The binder, a nanobody, covers the β-sheet face of small ribosomal subunit protein bS6 from Alphaproteobacteria, together with neighbouring loops and a short helix. This surface has a hydrophobic centre bordered by acidic and basic side chains.

Target sequence: MAFYETVFIVRQDVSAKQVEAITEELSNIIVEGGGRVAKNEYWGLRQLAYRIQKNRKGHYVLLAIDAPSEAVKEMERRARLNEDIIRIMTVRTEELEEGPSVVMRAKTERGGRGRPRFERERGERRERPERRAE

Starting nanobody: QVQLVESGGGLVQAGDSLRLSCAASGRRVVFLAMGWFRQAPGKERERVASIDNFDGSTDYADSVKGRFTISRDNAKRTLYLQMNTLKPEDTAVYYCAAARNFGYDYWGQGTQVTVSS

Structure prediction before any mutation:
């Protein structure tokens, strides 16, 4: 048994309901392997990493996992066969963050403001840490 | 509390090589990307190199392509920048950074690189 943090990305043209179903599928693999998912968080539809030739977005999901390593490996293996999951990464960690992550707290604290969940707008593109760098 | 600490800077002559290191410490979390940035006196900070943490793809500023290489060692929690064929215009403070929540939001304190002719 160990603690893990996983982030996976679902292709943008999948509905939020289908992202939910995929998240439950991966969570069930962890449970079947004798583990538990202590937290799952939908971080929203966000810009993919910096070198994607086409400007693409994806649905980001965070899982905090307490499980045998074999359950995590099986989850990742099955995730890589799912055509809707375009990226997945897991790190082993010493402890799981209690409570909601920064991303989720920002959504709660700013509900109704319409602020982007993963970057500051541009205008002025929000580049390099909340300042003008570009 | 995640911390990033750079090392490996110094004074070198044009044409020399240096390797910068960035050690991460504290709680392990997924970073979406990591990168090296630099700031010369009187100039804005600029991206030098970045690596996508999901697929390992890299990107470089045009001014360093072919001379600099970004890499990582996950077991050591360390990001590297190999800088070959250094030029005086590479003189700057070099920063390690990681992206997790809202763009690059984890930063080291920087290491000075000075390239004399």
């Amino acid at each position: 048994m160990a603690f893990y943090e996983t982030v996976f990305i679902v292709r943008q043209d999948v509905s939020a309901k289908q992202v939910e179903a995929i998240t439950e599928e991966l969570s069930n693999i962890i449970v079947e392997g004798g583990g538990r998912v202590a937290k799952n968080e939908y971080w929203g539809l966000r810009q993919l990493a910096y070198r994607i030739q086409k400007n693409r977005k994806g649905h980001y999901v965070l899982l905090a996992i307490d499980a045998p390593s074999e359950a995590v490996k099986e989850m990742e293996r099955r995730a890589r066969l799912n055509e809707d999951i375009i990226r997945i990464m897991t790190v082993r960690t010493e402890e799981l963050e209690e409570g909601p992550s920064v991303v989720m707290r920002a959504k709660t604290e700013r509900g109704g403001r319409g602020r982007p969940r993963f970057e500051r707008e541009r205008g002025e593109r929000r580049e390099r840490p909340e300042r003008r760098a570009e | 509390q995640v911390q990033l600490v750079e090392s490996g800077g110094g004074l070198v002559q044009a044409g020399d090589s240096l390797r910068l290191s960035c050690a991460a410490s504290g709680r392990r979390v997924v970073f979406l990307a990591m990168g090296w940035f630099r700031q010369a006196p009187g100039k804005e900070r600029e991206r030098v190199a970045s690596i996508d943490n999901f697929d390992g793809s890299t990107d470089y500023a045009d001014s360093v392509k072919g001379r600099f290489t970004i890499s990582r060692d996950n077991a050591k929690r360390t990001l590297y920048l190999q800088m070959n064929t250094l030029k005086p215009e590479d003189t700057a403070v070099y920063y390690c950074a990681a992206a997790r929540n809202f763009g690059y939001d984890y930063w080291g304190q920087g290491t000075q690189v000075t390239v004399s002719s």

All structures and effects on binding are computational predictions, not measurements. Each mutant is built from and compared with the reference, the best design up to that point. Mutations are always in the binder, and both chains are numbered sequentially rather than by antibody convention.

## Mutant 1

Tryptophan in place of Phe102, in CDR3, is predicted to be harmful. The phenylalanine rests against target Val102 and Ala106, whereas the tryptophan meets target Arg46 and Val103 in a shifted pose. The larger ring may not fit the original site.

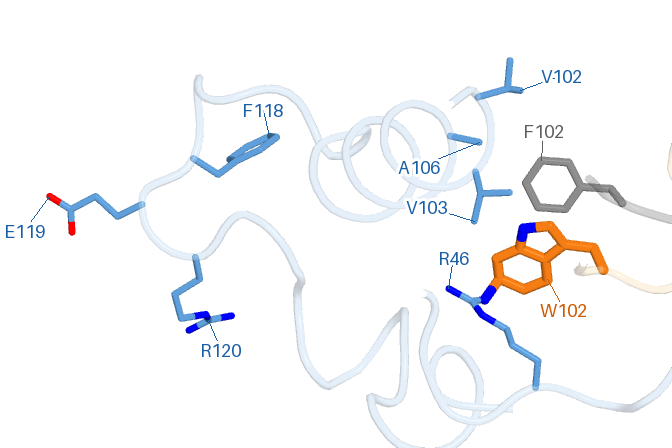
Tryptophan (orange) in place of Phe102 (gray), with target residues including Arg46, Val102, Val103 and Ala106 in blue. Each close-up shows one of several predicted models, with close polar atoms joined by dashes; a bond that most other predictions lack is treated as absent in the text.

## Mutant 2

In CDR2, leucine in place of Asp55 is predicted to be very harmful. The aspartate forms a salt bridge with target Arg87, which a similarly sized but uncharged leucine cannot supply. The mutant cannot be placed reliably, suggesting that this charge pair helps anchor the loop.

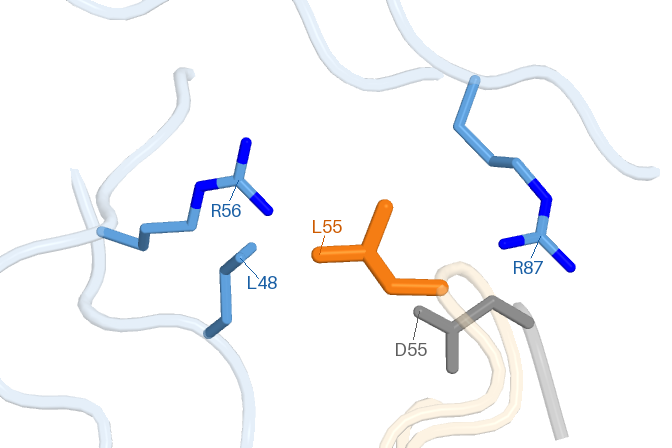
Leucine in place of Asp55, with target Leu48, Arg56 and Arg87.

## Mutant 3

Lysine in place of Arg28, in CDR1, combined with tryptophan in place of Phe102, is predicted to be harmful. Lysine keeps the backbone hydrogen bond to target Thr93 but, despite its charge, loses arginine's packing and salt bridge to target Glu94. Because the tryptophan is unfavourable alone, the lysine's share is uncertain.

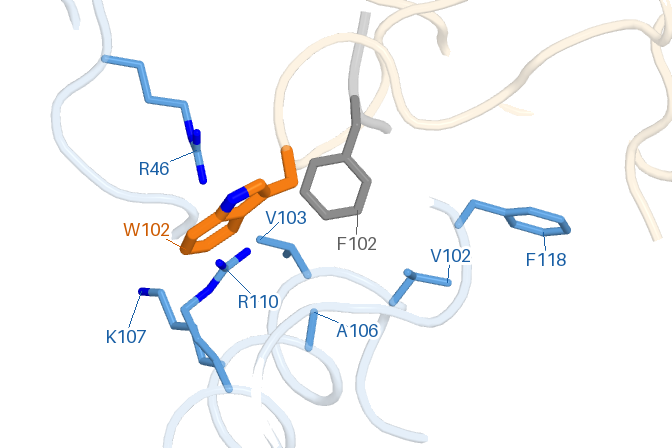
Tryptophan in place of Phe102, with target Arg46, Val102, Val103 and Ala106.

## Mutant 4

Tyrosine in place of Arg100, in CDR3, is predicted to be strongly harmful. A salt bridge to target Glu5 gives way to ring contacts with target Trp43 and Val103. Binder Arg27 pairs with that glutamate as the pose moves, but apparently does not compensate.

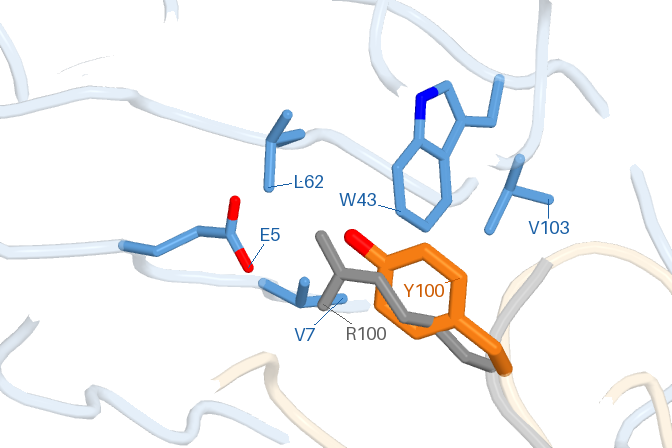
Tyrosine in place of Arg100, with target Glu5, Trp43 and Val103, the old binder superposed on the new pose.

## Mutant 5

Together, tryptophan in place of Asp52 (CDR2) and alanine in place of Asp105 (CDR3) are predicted to be helpful. Asp52 only grazes target Ala49, whereas the indole lies against target Ile9, Leu48, Ala49, Tyr50, Ile52 and Arg87. Position 105 has no stable contact in either form. Covering this largely hydrophobic patch is a plausible explanation, although neither mutation is tested alone. Both enter the reference.

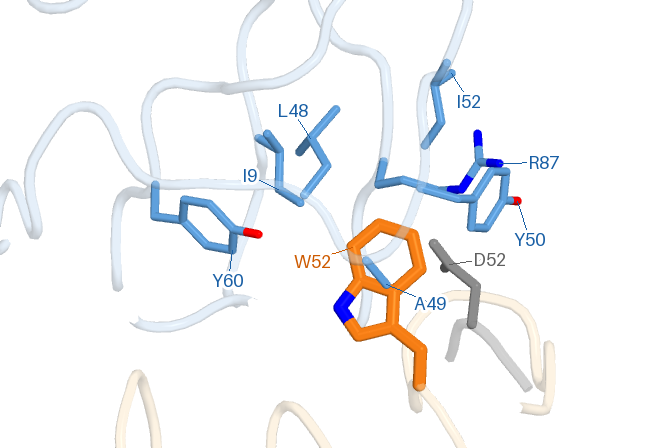
Tryptophan in place of Asp52, with target Ile9, Leu48, Tyr50 and Ile52.

## Mutant 6

Proline in place of Ser57 (CDR2) with serine in place of Gly103 (CDR3) is predicted to be very harmful. Proline stays against target Tyr50 and the new serine reaches target Arg117, but binder Asp55 loses its hydrogen bond to that tyrosine. Binder Val30 and Phe54 also lose some packing. Either mutation could restrict the shape of its loop.

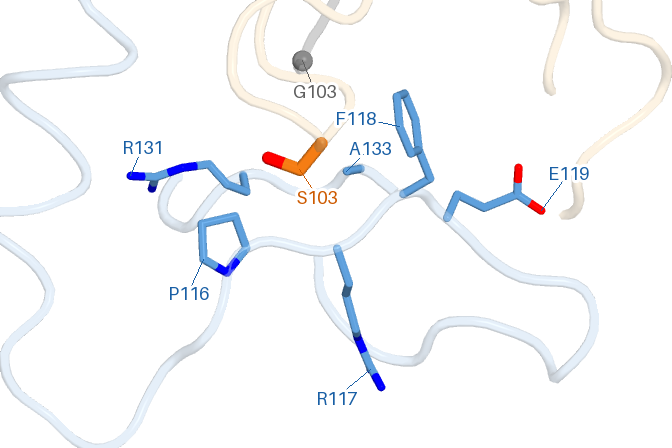
Serine in place of Gly103, with target Pro116, Arg117 and Phe118.

## Mutant 7

At the same positions, arginine in place of Ser57 and alanine in place of Gly103 are predicted to be helpful. Arginine maintains contact with target Tyr50, alanine brushes target Pro116 to Phe118, and binder Asn101 regains target Val102. Arginine generally suits aromatic neighbours, but these modest changes do not identify the cause. Both mutations are carried forward.

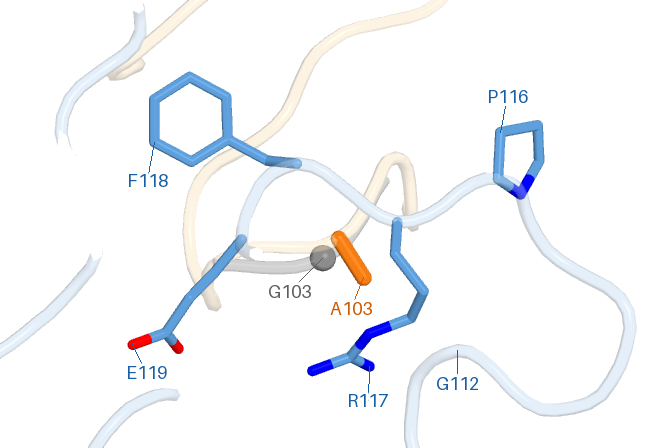
Alanine in place of Gly103, with target Pro116, Arg117 and Phe118.

## Mutant 8

Glycine in place of Val30 (CDR1) plus asparagine in place of Phe102 is predicted to be severely harmful. No reliable pose emerges. In the reference, Val30 covers target Val7, Met89 and Val91, while Phe102 has partners including target Trp43, Tyr60 and Val103. Removing hydrophobic surface from both loops probably explains the decline.

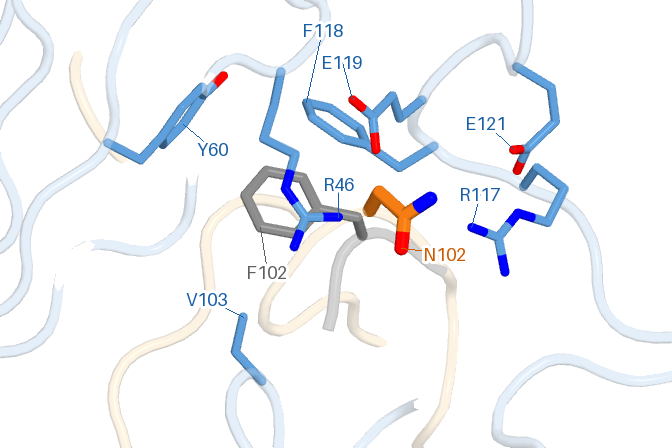
Asparagine in place of Phe102, superposed on the earlier pose, with target Arg46, Tyr60 and Val103.

## Mutant 9

A strongly harmful effect is predicted for arginine in place of Asn53, in CDR2. Both side chains contact target Met89, but the pose shifts and all three binder loops lose some packing. A long, positive side chain may be hard to accommodate over this hydrophobic strand.

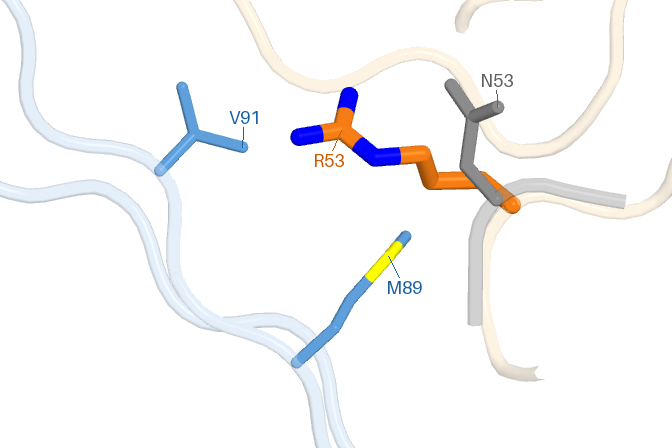
Arginine in place of Asn53, with target Met89 and Val91.

## Mutant 10

Isoleucine in place of Val29, in CDR1, is predicted to be harmless, without a clear gain. Its contact with target Glu5 is fainter than valine's, and gains and losses elsewhere appear to balance. The reference keeps valine.

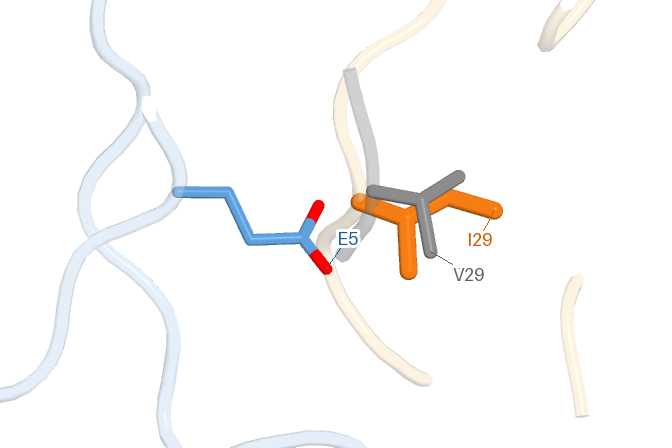
Isoleucine in place of Val29, with target Glu5.

## Mutant 11

Glutamate in place of Ala99, in CDR3, is predicted to be helpful. Alanine only skims target Phe118, and glutamate has no persistent partner. The pose shifts and binder Arg28 loses a backbone hydrogen bond to target Glu94, so the contacts do not explain the gain. This mutant becomes the reference.

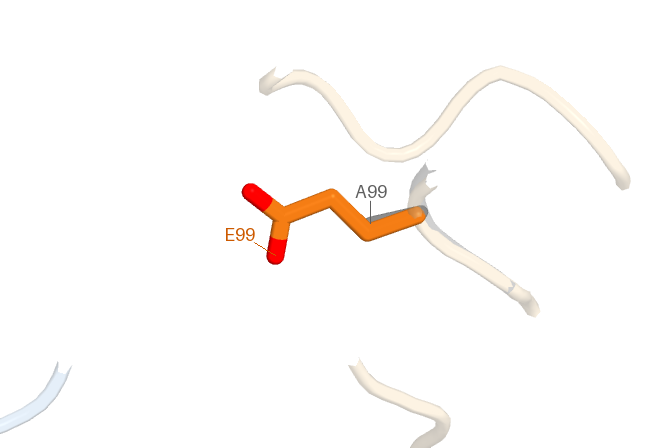
Glutamate in place of Ala99, the old binder superposed on the new pose, with no target residue near enough to draw.

## Mutant 12

Essentially no change is predicted for histidine in place of Ala103. Alanine now lies just within reach of target Pro129, and histidine finds no lasting contact, consistent with a peripheral position. Alanine is retained.

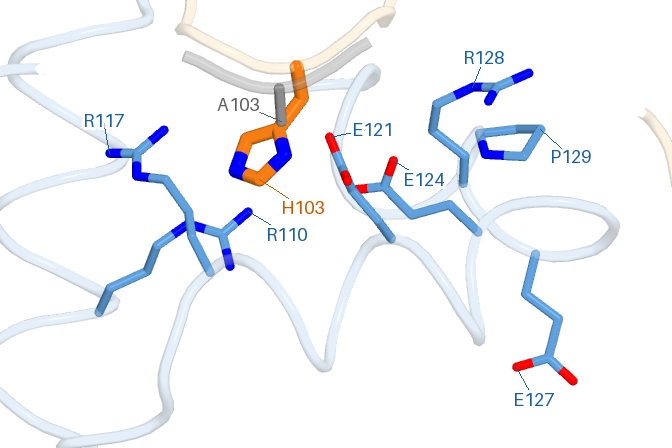
Histidine in place of Ala103, with target Arg117, Arg128 and Pro129.

## Mutant 13

Combining asparagine in place of Arg100 with leucine in place of Ala103 is predicted to be very harmful. The mutant has no dependable pose. In the reference, Arg100 bridges target Glu5 and Glu97 and lies along target Trp43 and Val102. A short, neutral amide is unlikely to replace this network, although leucine may also contribute.

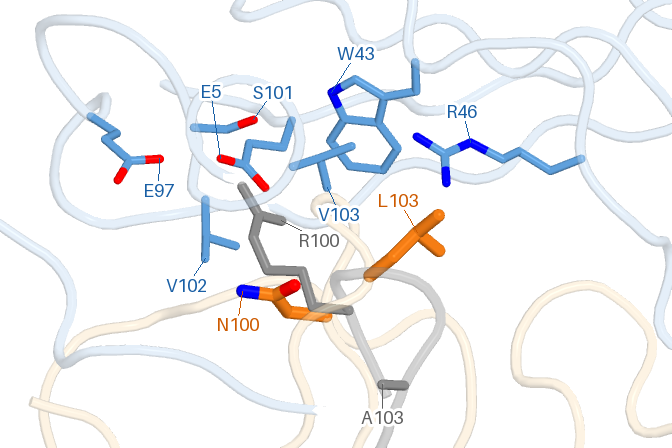
Asparagine in place of Arg100 and leucine in place of Ala103, superposed on the earlier pose, with target Glu5, Trp43 and Glu97.

## Mutant 14

Tyrosine in place of Asn101 and aspartate in place of Ala105, both in CDR3, are predicted to be harmless overall. Asparagine contacts target Val102; tyrosine adds target Trp43, Ser101 and Val103, with hydrogen bonds to target Arg46 and Glu97. CDR1 contacts also rearrange. The richer local interface brings no net benefit, and neither mutation is kept.

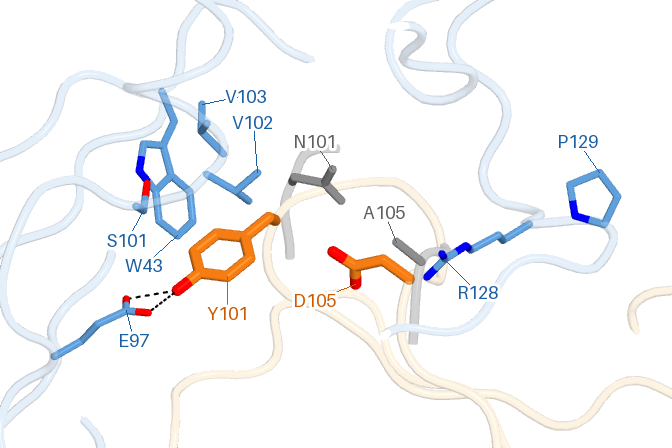
Tyrosine in place of Asn101 and aspartate in place of Ala105, with target Trp43, Glu97, Val102 and Pro129.

## Mutant 15

Tryptophan in place of Asp55 alongside tyrosine in place of Arg100 is predicted to be severely harmful. Both positions lose their salt bridges, although tyrosine hydrogen-bonds to target Glu5. The new tryptophan takes target Ile9, Tyr50 and Ile52 from binder Trp52, suggesting that the two rings compete for one patch.

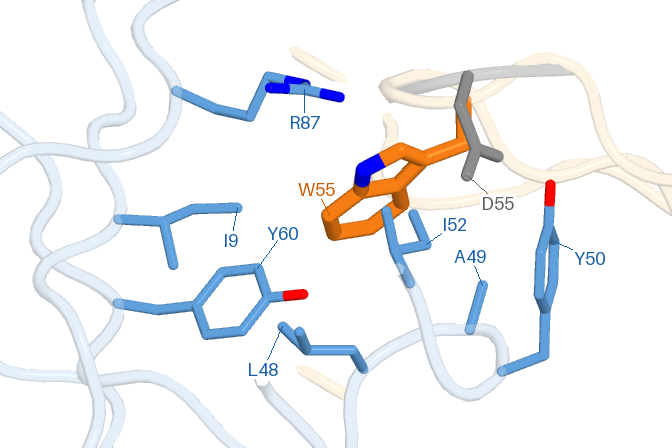
Tryptophan in place of Asp55, with target Ile9, Tyr50, Ile52 and Arg87, the old binder superposed on the new pose.

## Mutant 16

On its own, threonine in place of Arg100 is predicted to be very harmful. Short and uncharged, it cannot reproduce the salt bridges to target Glu5 and Glu97, and the binder's placement becomes uncertain. Like the tyrosine and asparagine mutants, this points to a need for positive charge here.

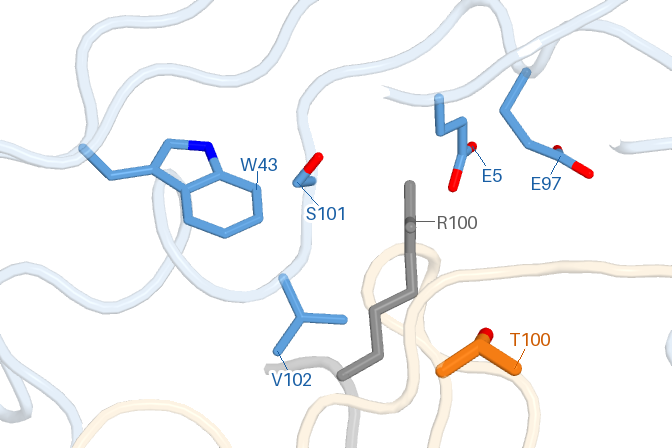
Threonine in place of Arg100, with target Glu5, Trp43 and Glu97.

## Mutant 17

Within CDR3, leucine in place of Asn101 with lysine in place of Tyr106 is predicted to be harmful. Position 101 exchanges target Val102 for target Trp43 and Val103, while lysine loses tyrosine's marginal contact. Binder Trp52, Arg100 and Phe102 each lose some packing, which may outweigh the new contacts.

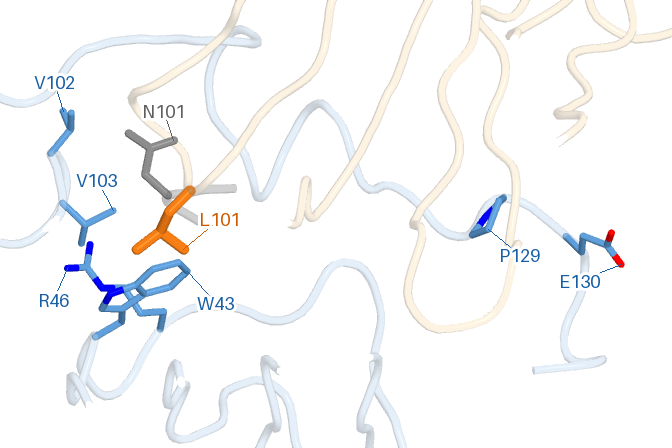
Leucine in place of Asn101, with target Trp43, Val102 and Val103.

## Mutant 18

Glycine in place of Ala105 is predicted to be neutral. Removing the methyl group costs only a glancing contact with target Pro129, consistent with a minor role at the interface. The reference is unchanged.

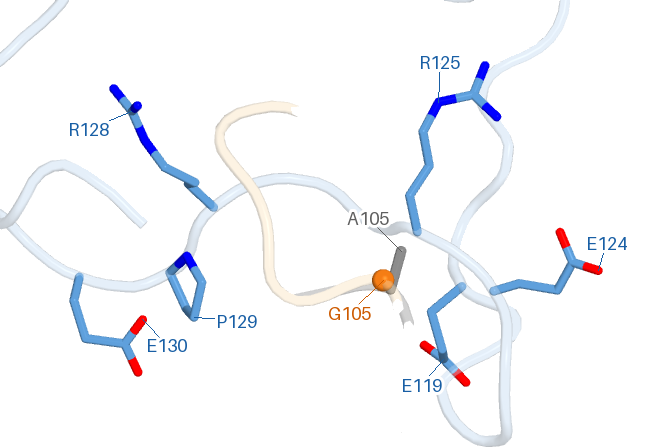
Glycine in place of Ala105, with target Glu124, Arg128 and Pro129.

## The resulting design

Mutant 11 is the best design overall, predicted to be far better than the start and with a confidently modelled interface. It carries tryptophan in place of Asp52, arginine in place of Ser57, glutamate in place of Ala99, and alanine in place of both Gly103 and Asp105.

Final sequence: QVQLVESGGGLVQAGDSLRLSCAASGRRVVFLAMGWFRQAPGKERERVASIWNFDGRTDYADSVKGRFTISRDNAKRTLYLQMNTLKPEDTAVYYCAAERNFAYAYWGQGTQVTVSS

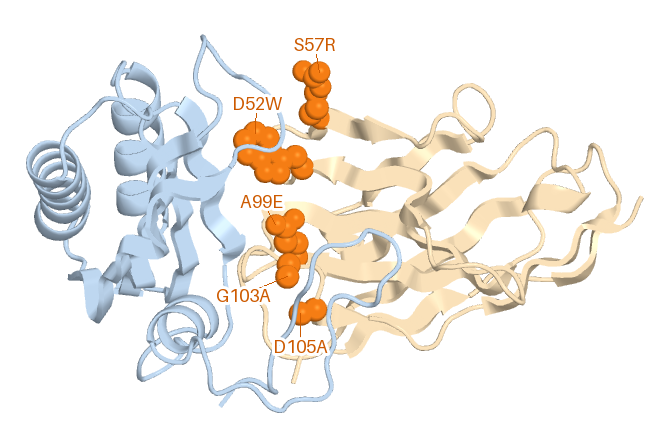
The final complex, with the target pale blue, the binder pale orange and side chains that differ from the start as orange spheres.

## What the target favours

The predictions favour hydrophobic coverage of the sheet and adjoining loop, flanked by complementary charges. Binder Val30 and Phe54 cover the region around target Val7 and Met89, while a large aromatic at binder position 52 reaches target Ile9 and the Leu48 to Ile52 loop. Binder Phe102 meets target Trp43 and Tyr60, and is preferred to tryptophan in the starting design. The clearest evidence supports binder Asp55 opposite target Arg87, and binder Arg100 between target Glu5 and Glu97. Binder Arg28 adds a salt bridge to target Glu94.

The predictions disfavour trading these charges for hydrophobic bulk, placing arginine at binder position 53, or stripping the hydrophobic side chains from positions 30 and 102 together. Proline at 57 paired with serine at 103 is also best avoided. Binder positions 29, 103 and 105 tolerate some variation, and extra contacts at 101 do not necessarily improve predicted binding.